Mutational analysis of a minibinder against Hahella TusC

The chosen site on the sulfurtransferase TusC from Hahella asks a binder to cover nonpolar helix and strand surfaces, including exposed phenylalanines, while accommodating the charged and polar groups around them. Burying the first kind of surface is usually favorable, whereas burying the second is costly without a hydrogen-bonding partner. All structures here are computed, and every effect on binding is an estimate that no experiment has tested.

Target sequence: MSAKRLLFVFSNSPFGNALGAEGLDAVLAASVFDQDVTLIFQLDGIYQLMKDGDTADIGIKDHRKGFKALEMYGVDTILVDAMDMEARGITESQLAIPAQPVDRTKITETIHQADAIFTF

Starting binder, 66 residues: SPLTRRERIKRVHELLLAINKDQPEPLIERFGGSVLDVAEYMVDLMEEKGMSLVESAKFVKEKAKQ

A model of the two together, with the target as the first chain:
């Protein structure tokens, strides 16, 4: 059977909740089950990708561990809404992991192609 | 607020239902009669053994091979 295209959309701020951490864990679990995994960060979800030095040192002890986990599991399709980055004054160099800024057309196409979508 | 046990089971259940069927089928045979039973087992591992979701996924996948 062919792998499913699973899309994980991170839209919520990491502060005051554990949704981002739980979403990342779900991404890794989907990879363990050999699914085709894509992440989208949009809106305040972009703050979940920020390096520790650009936010308060709360809840994220070592951003390199998060980066290593994604890389180690072969998760490399990580998209960030470019308009939401610009609106927040966030540059690529401020992100803790390699992520691709994309336009809304790419976001829409990615959502359309997904077999299932999970939000965080 | 952290997810309740019921909410965590629902999320794991939805994940298992979304993957291609050849992945959960051996788990069902080993750990229960349904995808929901597997999800509950994985959440039990998380809550009782302190596993992360990904650790519980690795554990059940490895056990299903034995």
């Amino acid at each position: 059977m062919s792998a499913k295209r699973l899309l994980f959309v991170f839209s919520n701020s990491p502060f005051g909740n554990a949704l981002g951490a739980e979403g990342l864990d779900a991404v890794l679990a989907a990879s363990v089950f050999d699914q085709d995994v894509t992440l989208i960060f949009q809106l305040d979800g972009i703050y979940q990708l920020m390096k520790d030095g650009d936010t308060a040192d709360i809840g994220i002890k070592d951003h390199r561990k998060g980066f290593k986990a994604l890389e180690m599991y072969g998760v490399d399709t990580i998209l960030v809404d470019a308009m939401d980055m610009e609106a927040r004054g966030i540059t690529e160099s401020q992100l803790a992991i390699p992520a691709q800024p994309v336009d809304r057309t790419k976001i829409t196409e990615t959502i359309h192609q997904a077999d299932a979508i999970f939000t965080f | 607020s952290p997810l309740t046990r019921r909410e965590r089971i629902k999320r794991v259940h939805e994940l298992l239902l979304a993957i291609n069927k050849d992945q959960p089928e051996p788990l069902i045979e080993r750990f229960g009669g349904s995808v929901l039973d597997v999800a509950e087992y994985m959440v039990d591992l998380m809550e009782e053994k302190g596993m992360s979701l990904v650790e519980s996924a690795k554990f059940v996948k490895e056990k299903a091979k034995q």

In the starting model, binder L15 and A18, in helix 1, rest on the target strand residue F118. Binder L16, I19, Q23 and L27 gather around target F33. Helix 4 of the binder lies along target D25, L28, A29 and V32 and reaches Y73 and D34. Each candidate is made from the current lead, initially this design, and compared with it. Mutations always refer to the binder.

As a result of K10→D, predicted affinity increases. Neither residue at this helix 1 position makes a steady contact with the target, so the contacts do not explain the gain, although the charge reversal could act through longer-range electrostatics. This candidate becomes the current lead.

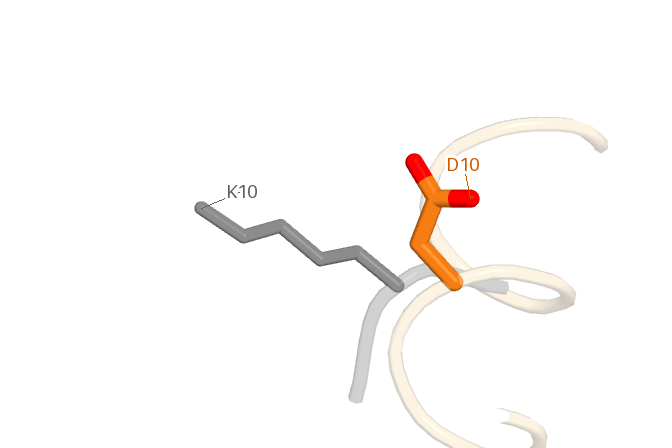
K10→D, with no target residue near enough to draw; close-ups show the old side chain in gray, the new one in orange and target residues in blue. Each close-up shows one of several predicted models, with close polar atoms joined by dashes; the discussion ignores those that don't recur across predictions.

The combination L16→I/S52→K/K58→W seems, in the model, to hurt binding severely. In the lead, L16 lies against target F33, the loop residue S52 has no stable partner, and K58 in helix 4 meets target V32 and Y73. The candidate cannot be placed reliably on the target, so its contacts are unknown and no single mutation can be blamed. It is discarded.

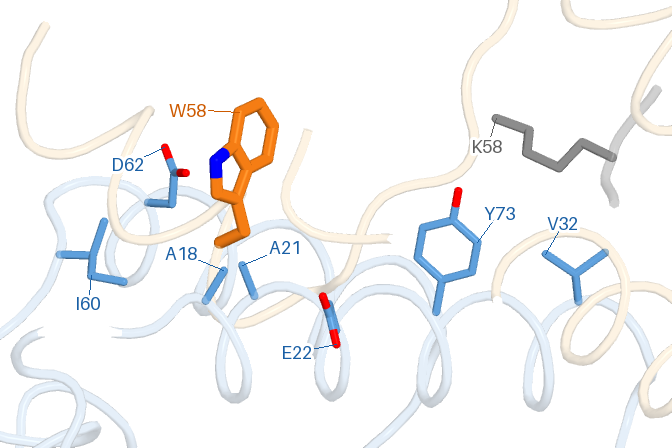
K58→W, with the variant overlaid on the earlier pose, among target A18, A21, E22, V32, I60, D62 and Y73.

Carrying E14→L/A18→S/L53→I, the binder forms a predicted interaction weaker than that of the current lead. Positions 14 and 18 still touch target F118, and position 53 still touches target D25 and A29. Binder A57 loses target A29, while binder K21 picks up target M1. A hydroxyl beside an aromatic ring or a β-branched residue in helix 4 could be responsible, but the effects cannot be separated. The lead is unchanged.

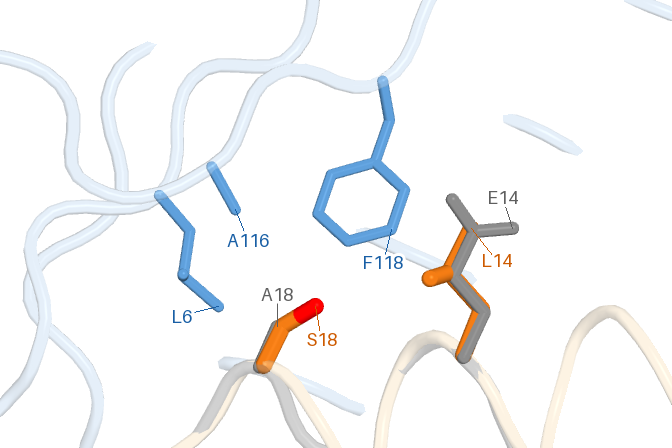
A18→S and E14→L beside target L6, A116 and F118.

With D22→E, modeled affinity decreases. The aspartate, in helix 2, touches target M1 and hydrogen-bonds to its backbone, whereas the glutamate holds no lasting contact. The extra methylene probably carries the carboxylate out of position despite the unchanged charge. Aspartate is retained.

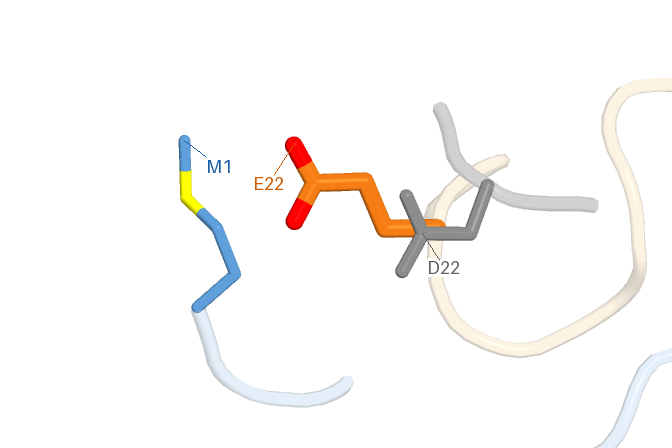
D22→E near target M1.

K21→P is predicted to help binding. The lysine, at the start of helix 2, has no steady partner, while the proline rests against target M1. Proline is often well suited to the beginning of a helix, and it may stiffen this segment as well as add nonpolar contact. The mutation joins K10→D in the current lead.

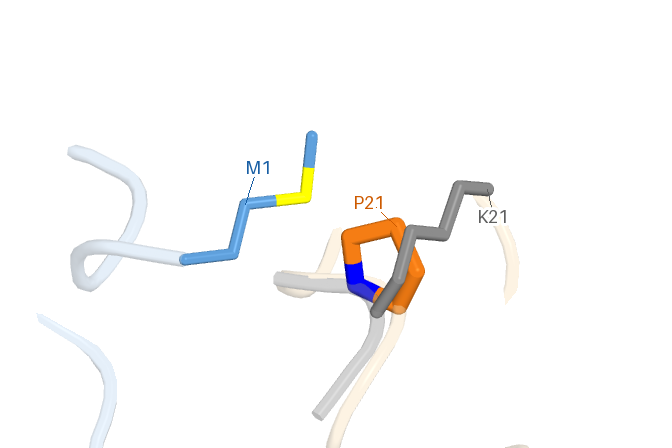
K21→P near target M1.

With A18→E, the computed interaction is far weaker than the lead's. Alanine touches only target F118. Glutamate keeps that contact, reaches target A116 and forms a salt bridge with target K4. Nearby, binder N20 trades a hydrogen bond to target Q35 for one to the backbone of target S2, and binder P21 leaves target M1. The salt bridge apparently cannot repay the cost of fitting a larger, charged group against the strands. Alanine stays.

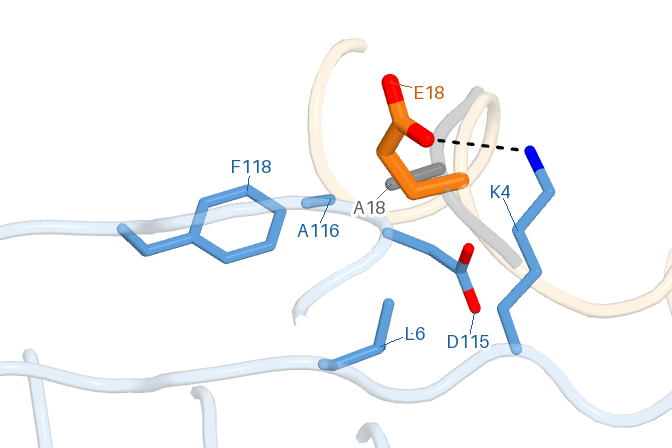
A18→E with target K4, L6, D115, A116 and F118.

As a result of L16→E/D22→T/S52→A, predicted affinity falls sharply. Glutamate replaces leucine against target F33, threonine bonds to target Q35 instead of the M1 backbone, and position 52 loses a marginal contact with target D25. Binder N20 gives up its hydrogen bonds to Q35, although binder L15 gains target F8 and A26 and binder V60 reaches F33. A carboxylate pressed against a phenyl ring is a plausible liability, but it is not tested alone. None of these mutations is kept.

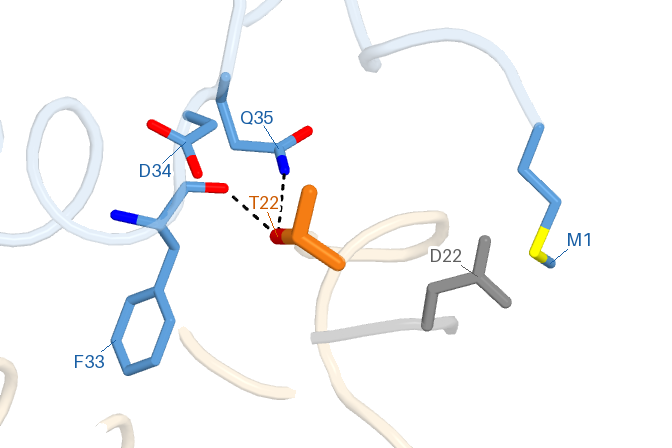
D22→T with target M1, F33, D34 and Q35.

L15→V appears in the model to be very damaging to binding. Both side chains contact target F118, and binder N20 again exchanges a hydrogen bond to target Q35 for one to the S2 backbone. Valine is shorter and less favorable in a helix, so it may fill the space beside F118 less well. The lead keeps leucine.

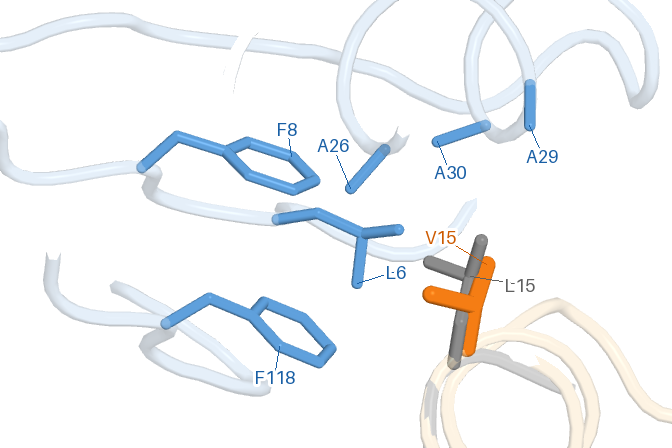
L15→V among target L6, F8, A26, A29, A30 and F118.

Carrying L53→F, the binder is expected to bind about as well as the current lead. Either residue covers target D25, A26 and A29 and makes a backbone hydrogen bond to D25, and binder L15 now also touches target A29 and A30. This helix 4 position seems to have room for a ring without profiting from it, and the mutation is not adopted.

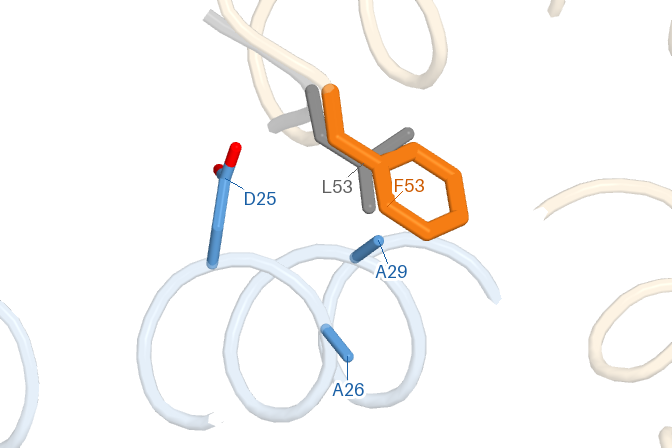
L53→F against target D25, A26 and A29.

After N20→E, computed affinity roughly holds. This loop residue keeps its backbone hydrogen bond to target Q35 and its contact with target S2. It loses the side-chain bond to Q35 but hydrogen-bonds to S2 and touches target K4, while binder P21 slips off target M1. The changes may offset one another, which suggests that the side-chain bond to Q35 is replaceable. The lead remains as it is.

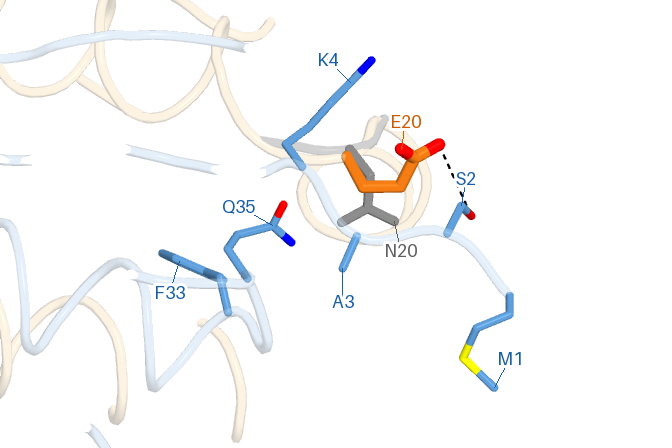
N20→E with target M1, S2, A3, K4, F33 and Q35.

Q23→L is predicted to hurt binding greatly. The glutamine, in helix 2, both lies against target F33 and hydrogen-bonds to target D34. Leucine preserves only the F33 contact, and binder N20 also loses a hydrogen bond to target Q35. Where the aromatic patch borders an acidic residue, an amide probably serves better than a hydrocarbon. Glutamine is kept.

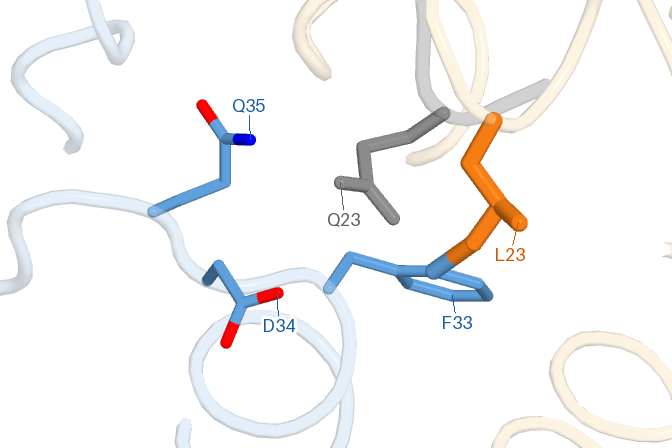
Q23→L with target F33, D34 and Q35.

With L3→I, the modeled interaction about matches that of the current lead. Leucine in this N-terminal loop touches target E22, whereas isoleucine only grazes it, and binder D22 gains contact with target M1. A peripheral contact between a hydrocarbon and an acidic residue likely contributes little. The mutation is not carried forward.

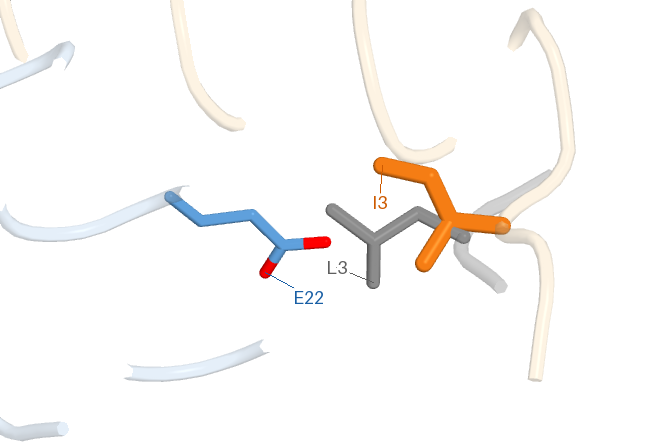
L3→I near target E22.

As a result of R11→F/N20→S/V54→A, predicted affinity increases. Position 11, in helix 1, gives up a salt bridge with target E22 and instead places a ring against target A26, F118 and F120. Serine at 20 leaves target S2 but preserves both the backbone and side-chain bonds to target Q35. Alanine at 54, in helix 4, loses target Y73 while keeping target L28 and the backbone bond to target D25. The new aromatic packing is an appealing explanation, but the gain can be assigned only to the set. All three mutations enter the current lead.

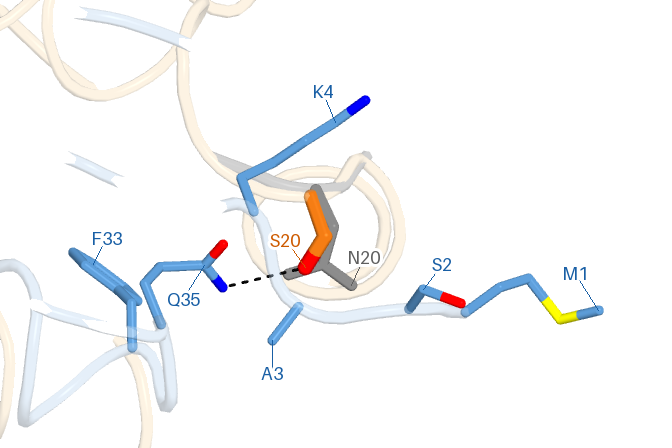
N20→S with target M1, S2, A3, K4, F33 and Q35.

S20→Y seems to hurt binding in the model. Tyrosine lies against target M1 and F33 but forfeits the serine's hydrogen bonds to target Q35, including the backbone bond that asparagine and glutamate also make. Binder Q23 loses F33, while binder L15, I19 and P21 gain target F8, L6 and K4, respectively. The bulky ring probably shifts the loop, at a cost that the added packing does not cover. Serine is retained.

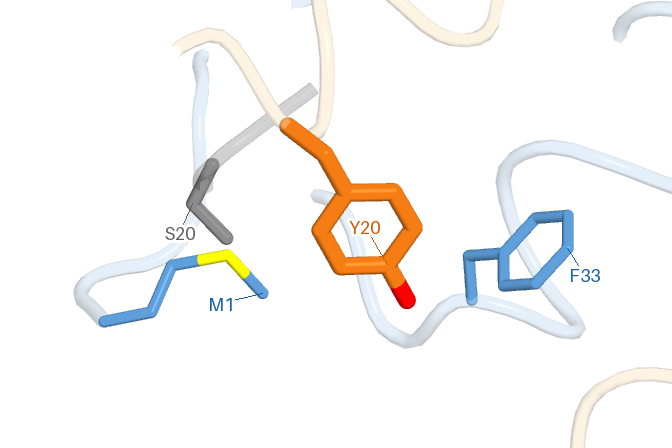
S20→Y near target M1 and F33, with the old binder overlaid on the new pose.

Carrying L16→A, the binder forms a predicted interaction much weaker than the lead's. Leucine contacts target F33, and alanine has no steady hold on the target. Binder M42 also loses F33, and binder S20 loses a hydrogen bond to target Q35. Binder L15 gains target F8 and A26, and binder L53 gains A26, apparently without compensating. This isolated change suggests that leucine is an important part of the wall around F33, consistent with the poor showing of the earlier combinations that replaced it. The candidate is dropped.

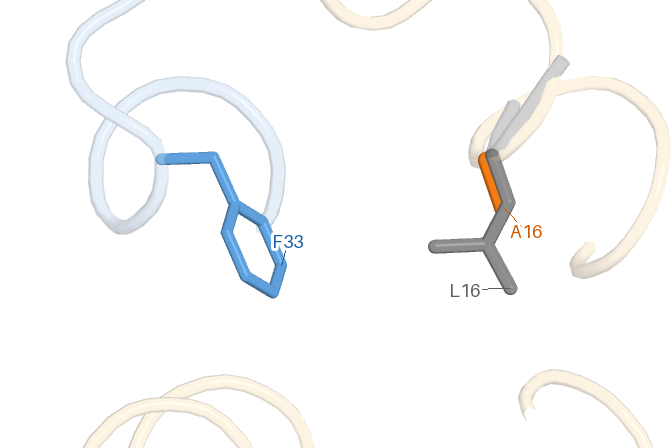
L16→A near target F33.

With E14→W, expected affinity stays about level. Glutamate and tryptophan both touch target F118, and the larger ring finds no additional partner. Position 14 probably lies at the rim, where extra nonpolar surface earns little, and the lead is left unchanged.

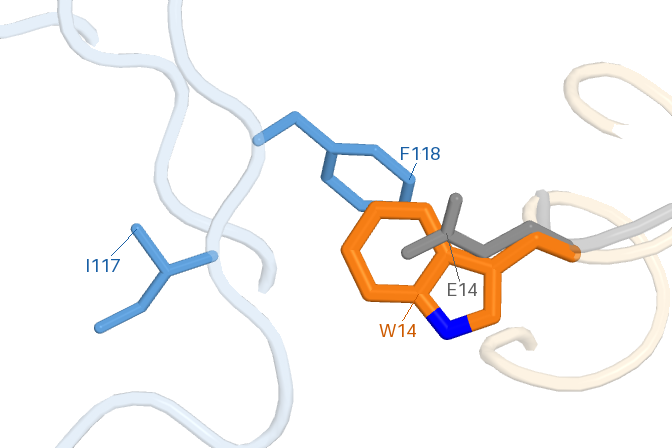
E14→W beside target I117 and F118.

The best design overall carries K10→D/R11→F/N20→S/K21→P/V54→A. It is predicted to bind far better than the starting design, and its interface is modeled with confidence.

Final binder: SPLTRRERIDFVHELLLAISPDQPEPLIERFGGSVLDVAEYMVDLMEEKGMSLAESAKFVKEKAKQ

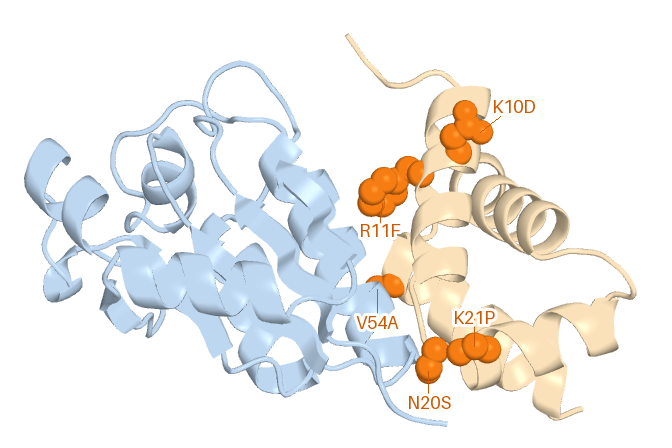
The final complex, with the target in pale blue, the binder in pale orange and side chains that differ from the start as orange spheres.

The predictions favor close nonpolar packing on target F33 and F118. Around F33, the binder uses leucine at 16, supported by I19, L27, M42 and A57. Against F118, the preferred residues are leucine at 15 and alanine at 18, joined by a phenylalanine at 11 that also reaches target A26 and F120, though its individual contribution is unresolved. Helix 4 covers the target helix with L53, A54 and A57, while binder K58 and K61 supply polar contacts to target Y73 and D34.

At the polar border, the models favor glutamine at 23, aspartate at 22, proline at 21 and a residue at 20, such as serine, that preserves the backbone bond to target Q35. Aspartate is preferred to lysine at 10 despite making no steady contact. The predictions argue against shortening the leucines at 15 and 16, placing a large charged residue at 18, lengthening the acid at 22, putting a bulky ring at 20 or removing the amide at 23. Larger rings at 14 and 53 are tolerated but bring no predicted gain.